Side-chain substitutions in a minibinder for a sea anemone ADF-H domain

The target is an ADF-H domain-containing protein from Nematostella vectensis.

Target sequence: MAGLNIKSDVTDGWNEIKMVASGLRYTIFKMDEKKENVVMEKKKMITECCHDDVLDDLPTDEPRYVALNLDYKNEEGAERSKLVLIFWCPDNCGIKNKMVSAATFKEVMKKCPGGAKCLEIQDRFDLSFEALKEKLKNVK

Starting minibinder, 90 residues: MLSEELKEILRFLLSKMSKEERREFVEGLREGAEFLRRKGFSSSEVREAAKNGFKSFIREKYKDFGKFPDDWSEVDFDELIEFLEKLVNQ

This is the structural model for those sequences.
Amino acid sequence: MAGLNIKSDVTDGWNEIKMVASGLRYTIFKMDEKKENVVMEKKKMITECCHDDVLDDLPTDEPRYVALNLDYKNEEGAERSKLVLIFWCPDNCGIKNKMVSAATFKEVMKKCPGGAKCLEIQDRFDLSFEALKEKLKNVK
Amino acid sequence: MLSEELKEILRFLLSKMSKEERREFVEGLREGAEFLRRKGFSSSEVREAAKNGFKSFIREKYKDFGKFPDDWSEVDFDELIEFLEKLVNQ
């Protein structure tokens, strides 16, 4: 049995945000201090925040995993909603944290199935609403 | 044996670090690998995790360097660490 223990609050949070009726904008998962478990840290409703508020919930020097609903209009004006699973791995994490969190993200992806687009992001600028929308246009 | 292409990439990347940064990088890489092995990750999973760490470092230190060596999946991790330790101790 490889990897950290993915706690049930993570898989429950993922199943919740997958449901459009949940009203969730994002949920954040983290490795605990001892790196034994992945746990839910926080969730935010669409009614509580705007997209860019996620930037205030992410540390500048620690990894996180974010499930996020991106609601936008495409170039033709049609409404689109995309569920993204983000590995937040900022550049000023040490290489040990980068290694451990990257390996753990593979396990998180296995426990959070359902066709979400998976992105790795290192810079706060790339988490903005517009930056994510642009990344999704180029992902096939 | 590490390819000459990979060695040149590693020399370049370390040249952008202070001596203290080089030591921290190599120690962190060793500690990360040991931790992952203790958690039951395979050797290939450890190498892939290290690749992700290197890619993030490459983007930070050398933005024009966009290509990771084709032979990474065959790299002997112990040889990699040994090579890096020699560079740090020069």

All structures and outcomes here reflect a model's prediction of the interface, and none was measured in the laboratory.

The first candidate, G32S/F41H/F77D, is predicted to bind worse than the starting design, which serves as the template until a candidate improves on it. In a binder loop, F41 lies against target G3, A103 and E107; the smaller, more polar histidine no longer reaches E107. S32 adds contact with target K96 and M99, while D77 gives up a faint touch on M99. The loop may prefer phenylalanine's hydrophobic ring, though the substitutions cannot be judged separately.

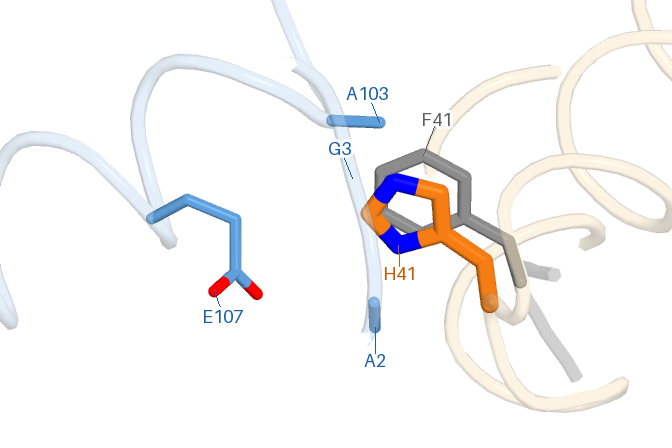
F41H near target G3, A103 and E107, with the old side chain gray, the new one orange and target residues blue. Only one of the repeated predictions is pictured each time, with dashes for its possible hydrogen bonds; the description keeps to bonds found in a majority of the models.

With L29W/K39T, predicted binding is much weaker. In binder helix 2, L29 rests against the hydrophobic target pair I95 and M99, whereas tryptophan meets only I95. Threonine preserves the backbone hydrogen bond from position 39 to target G3 but cannot replace lysine's salt bridge to target E36. Either loss could contribute.

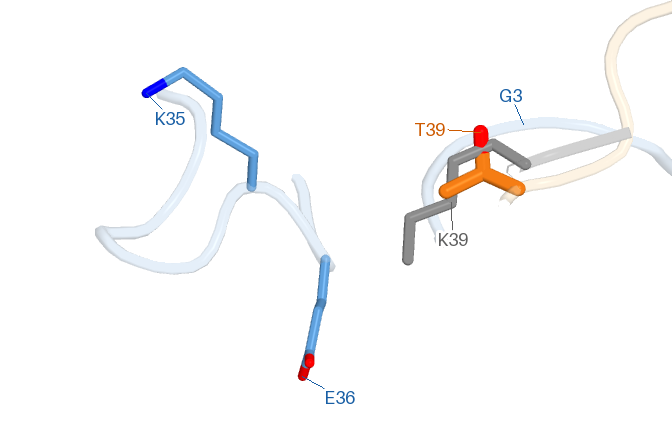
K39T beside target G3, K35 and E36.

L29F/G40Y/N52Q is expected to be a far weaker binder. F29 retains leucine's partners, and Y40 spreads over target G3, L4, A103 and E107, hydrogen bonding to T104. However, binder F41 loses its whole footprint, so the tyrosine appears to displace its neighbor. Q52 also drops the contact that asparagine made with target A102.

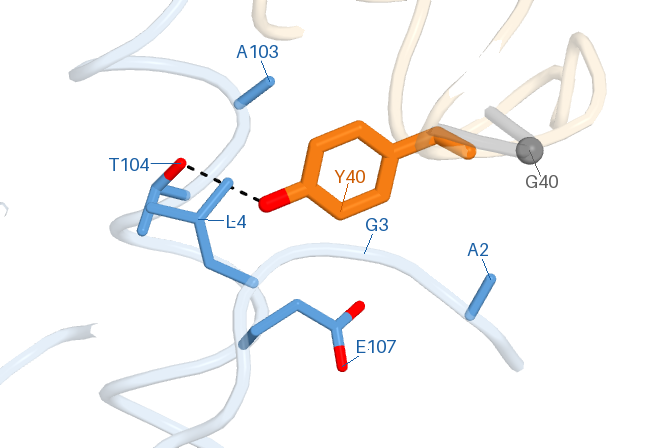
G40Y with target G3, L4, A103, T104 and E107.

K39R/S56E is predicted to destabilize the complex greatly. Arginine hydrogen bonds to the backbone of target G3 and E36 but lacks lysine's salt bridge. In binder helix 3, S56 hydrogen bonds to target D91 and K98; glutamate loses those bonds and puts a negative charge near target E120, where repulsion is a plausible cost.

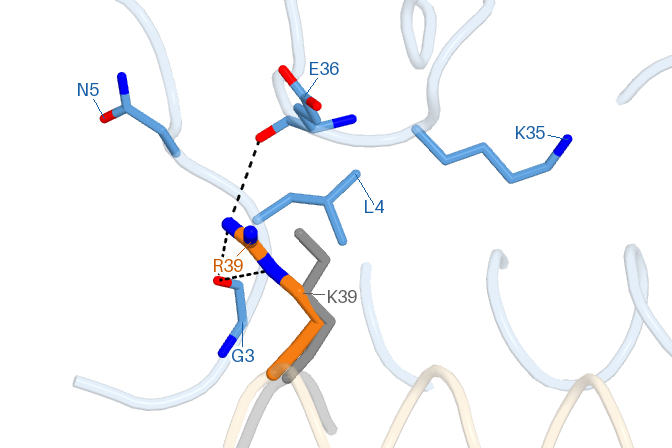
K39R among target G3, L4, K35 and E36.

Predicted binding is also much weaker for G28Y/K39Q. Neutral glutamine keeps the backbone bond to target G3 without the salt bridge to E36. Tyrosine, for all its bulk, only grazes target I95 and K96, as glycine did. Elsewhere, the hydrogen bond from binder S56 to target D91 disappears.

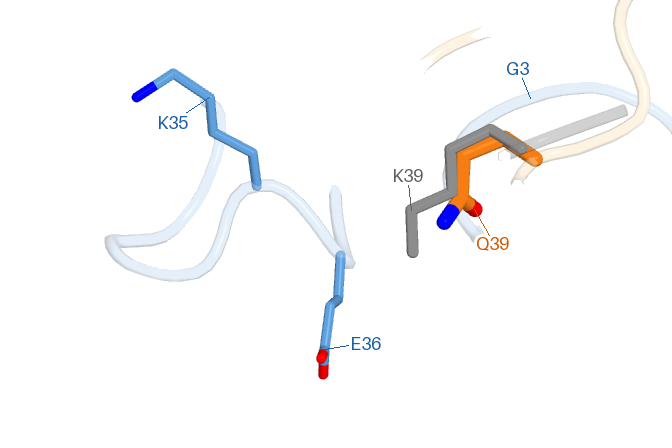
K39Q next to target G3, K35 and E36.

F25V/V46F is predicted to bind worse. V25 still meets target I95, though with less hydrophobic surface to offer, and F46 loses valine's slight contact with target M99. Binder L36 and A49 also let go of M99, suggesting that poorer coverage of this methionine outweighs the contacts gained elsewhere.

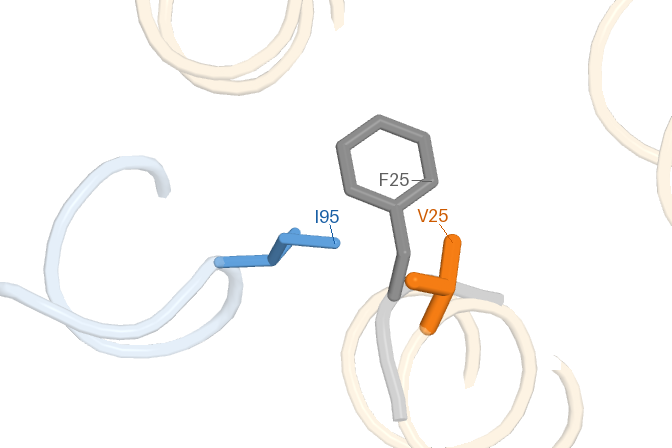
F25V against target I95.

G28R/F35L/A49G is expected to be a much weaker binder, and the model cannot place it reliably on the target. In the template, G28 sits close to target I95, K96 and M99, F35 lies against K35 and V100, and A49 against M99. Arginine might crowd the interface or repel K96, and glycine might loosen helix 3, but no dependable contacts are available to test these ideas.

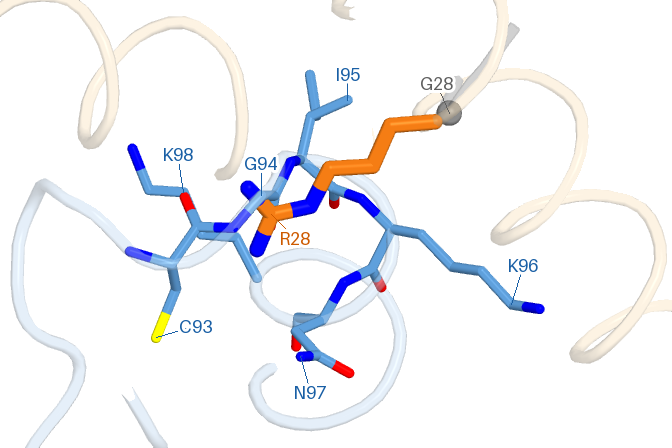
G28R near target I95, K96 and N97, with the variant overlaid on the template's pose.

For G32A/K39A, predicted binding is far weaker. A32 makes fuller contact with target K96 and M99 than glycine does, but A39 loses both the salt bridge to target E36 and the backbone bond to G3. Every replacement of K39 has now fared badly, which suggests that lysine suits this site, although each came with another substitution.

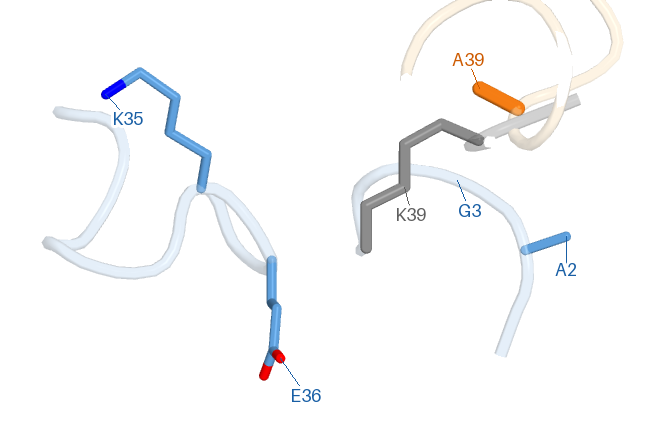
K39A with target A2, G3 and E36.

F57A/E60L leaves predicted binding about the same, and the starting design remains the template. Alanine skims target K98 just as phenylalanine did, and leucine takes over glutamate's contact with target D91. Neither original side chain seems essential in this setting.

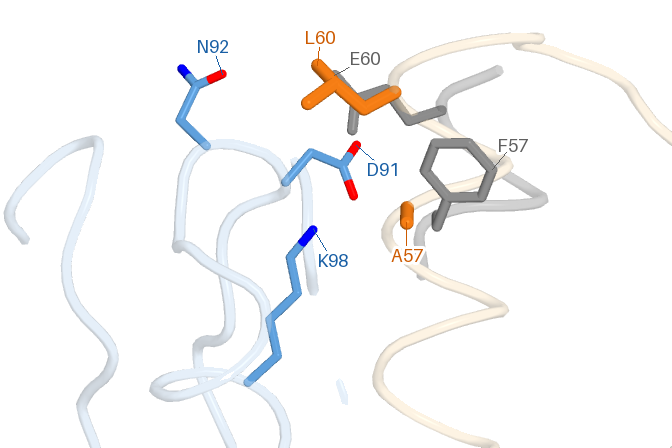
F57A and E60L near target D91, N92 and K98.

F25P/A49G/A50L is predicted to bind much worse. P25 keeps only a marginal contact with target I95, and G49 withdraws from target M99, although L50 still meets that methionine. Proline lacks the amide hydrogen that a helix uses for bonding, and glycine adds flexibility, so the substitutions may also unsettle both interface helices.

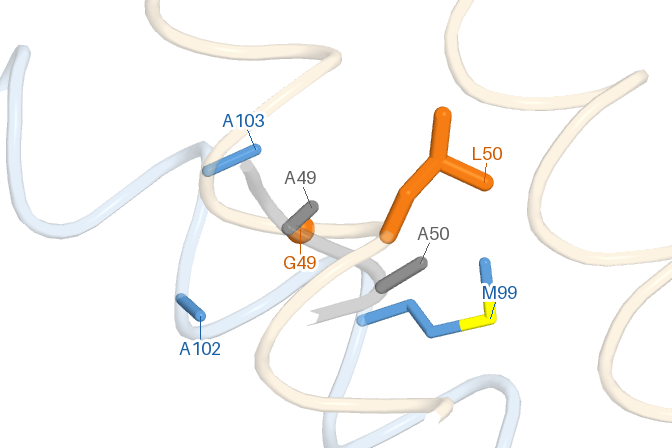
A49G and A50L beside target M99, A102 and A103.

L14F/S56Y/F57Y is predicted to stabilize the complex and becomes the template. Where serine bonded to target D91 and K98, Y56 reaches across F87, K98, E120 and Q122, hydrogen bonding to E120 and, through a backbone interaction, to Q122. An uncharged ring with a hydroxyl suits this mixed aromatic and polar surface. Y57 settles more closely against target K98, while position 14 stays out of the interface. The contacts point to Y56 as a likely contributor, without isolating it.

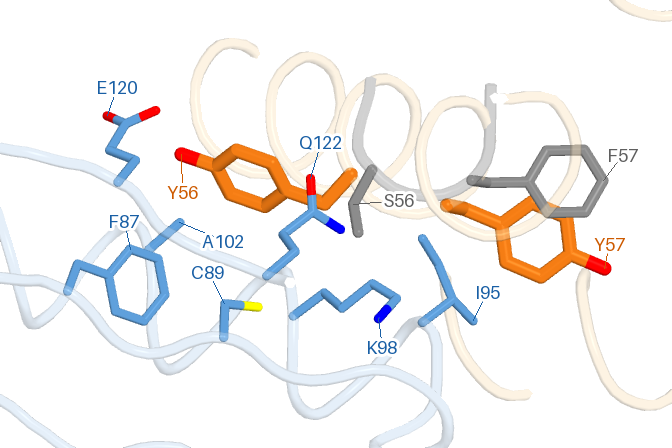
S56Y and F57Y with target F87, K98, E120 and Q122.

Against this new template, A49L/E60K is expected to be a weaker binder. The larger leucine shifts from target M99 to A102 and A103, and binder L36 loses A103. E60 now forms a salt bridge with target K98 and a hydrogen bond to the backbone of N92. Lysine forfeits both, which may cost more than is gained by removing a negative charge beside target D91.

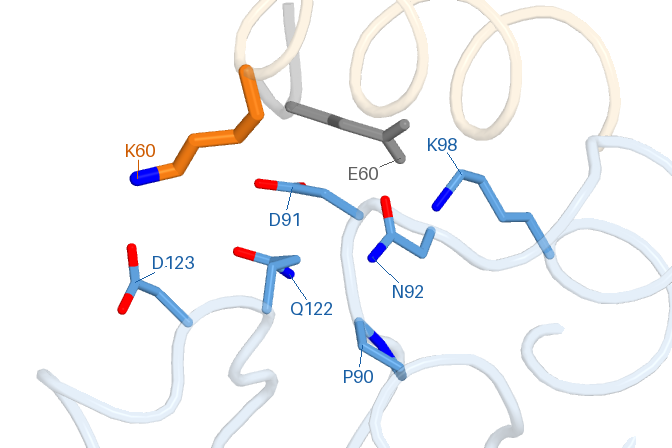
E60K near target D91, N92 and K98.

E48D/Y56E makes predicted binding much weaker. Position 48 only brushes target K106 with either acid. E56 still reaches target K98 and Q122, but it loses the contact with F87 and trades the hydrogen bond to E120 for a close approach of like charges. Together with the earlier S56E candidate, this argues against an acid here.

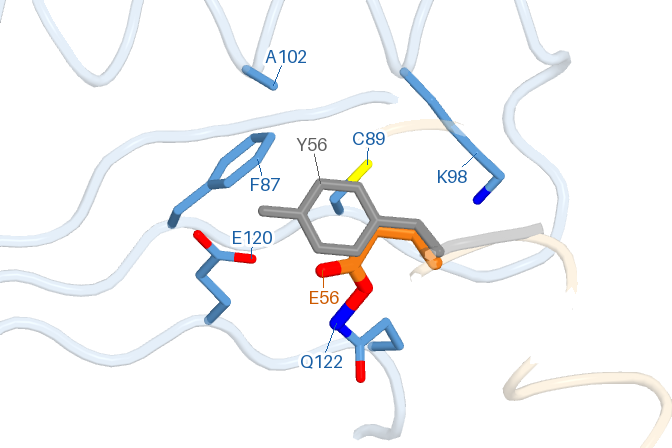
Y56E facing target F87, K98, E120 and Q122.

F41W/F54Y/Y57Q is predicted to bind far worse. W41 picks up target A2 but, like histidine before it, leaves E107. Q57 exchanges the ring's contact with target K98 for a hydrogen bond, and position 54 remains at the fringe of target I95. The salt bridge from binder E31 to target K96 is also lost. These scattered changes do not identify a single cause.

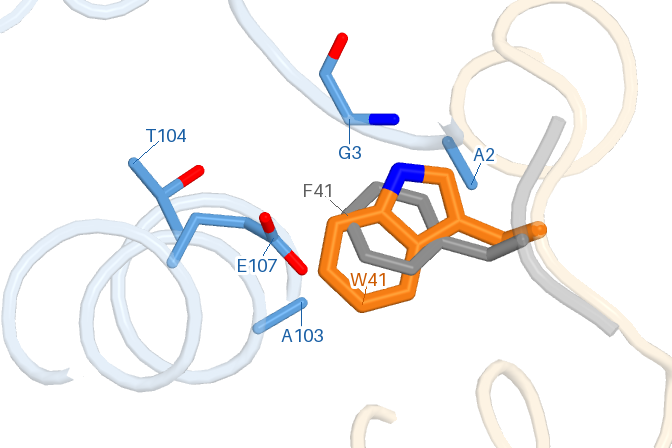
F41W among target A2, G3, A103 and E107.

F25H/L29I/A49L is predicted to destabilize the complex substantially. H25 and I29 both maintain contact with target I95, though histidine is a more polar partner for it than phenylalanine. L49 again moves from target M99 to A102 and A103, and binder F41 again loses target E107. The recurrence suggests that leucine is too large for position 49.

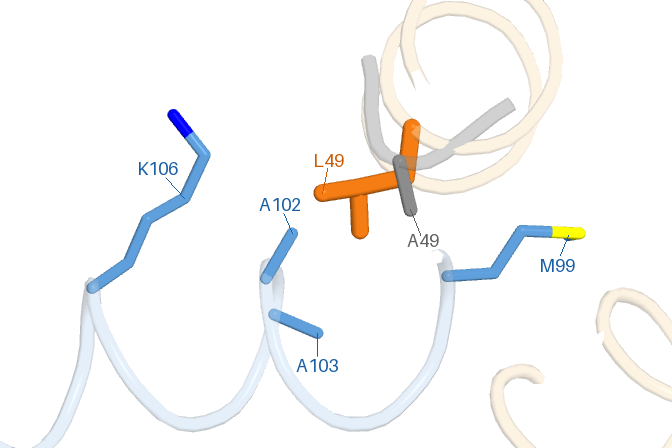
A49L with target M99, A102 and A103.

With L29T/N52T, predicted binding is stronger, and both substitutions pass into the template. T29 contacts target M99 instead of I95, and T52 rests on target A102, which asparagine had only been grazing. Binder F54 and Y57 now close around target I95, and A50 meets M99. The compact threonines may let the helices seat better; tryptophan, phenylalanine and isoleucine, all larger, appeared at position 29 only in candidates that fared worse.

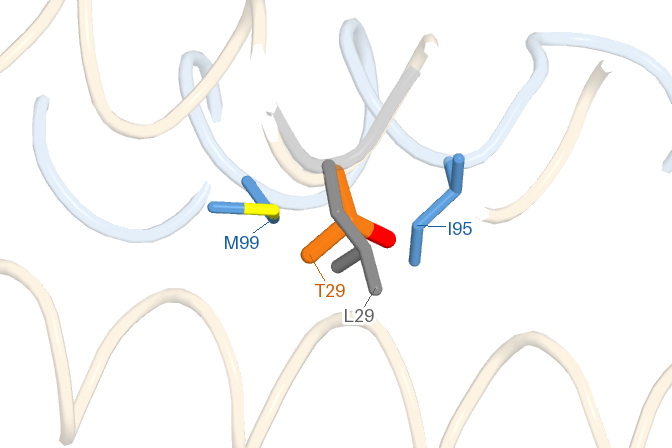
L29T beside target I95 and M99.

E31F/L36E/E60Q is expected to be a far weaker binder, and its position on the target is too uncertain to assign contacts. The substitutions remove the charges that pair binder E31 with target K96 and binder E60 with target K98. They also put an acid where L36 covers the hydrophobic target residues V100 and A103. Any of these could be damaging.

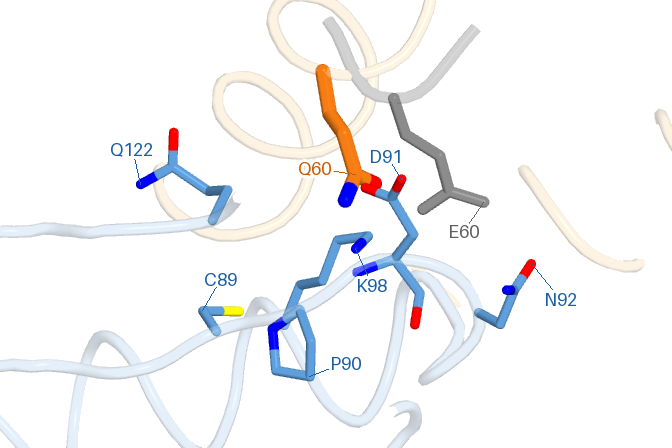
E60Q near target D91, N92 and K98, with the variant superimposed on the template's pose.

The best design is therefore the template carrying L14F/L29T/N52T/S56Y/F57Y. It is predicted to bind much better than the starting design, and its interface is modelled with confidence.

Final sequence: MLSEELKEILRFLFSKMSKEERREFVEGTREGAEFLRRKGFSSSEVREAAKTGFKYYIREKYKDFGKFPDDWSEVDFDELIEFLEKLVNQ

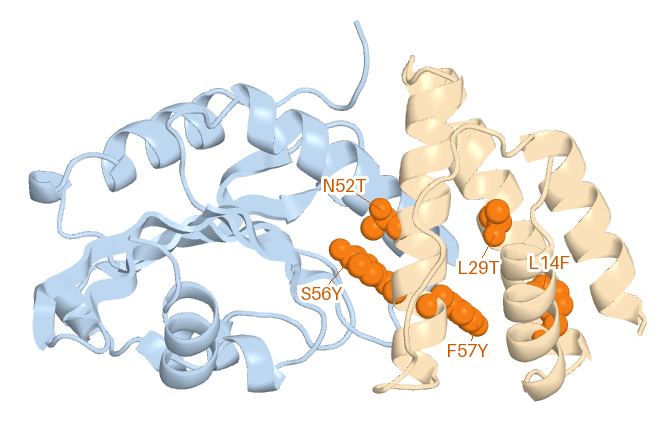
The final complex, with the target pale blue, the binder pale orange and side chains that differ from the start as orange spheres.

For this target, the predictions favor close, largely hydrophobic coverage of the helical surface from I95 to A103, with the caution that every candidate combined several substitutions. On the binder, aromatic F25, F54 and Y57 surround target I95, and compact T29, A49 and A50 meet target M99. Binder F35 and L36 cover target V100, T52 meets target A102, and F41 spans target G3, A103 and E107.

At the edges, the predictions favor tyrosine at binder position 56, lying against target F87 and bonding to E120, and glutamates at 31 and 60 to pair with target K96 and K98. Lysine remains preferred at binder position 39, whose backbone bonds to target G3, although its salt bridge to E36 is not a steady feature of the final model. The substitutions to avoid, on these predictions, are an acid at binder position 56 or 36, a positive charge at 60, bulky side chains at 28, 29, 40 or 49, replacements for F25, K39 or F41, and new proline or glycine in the interface helices.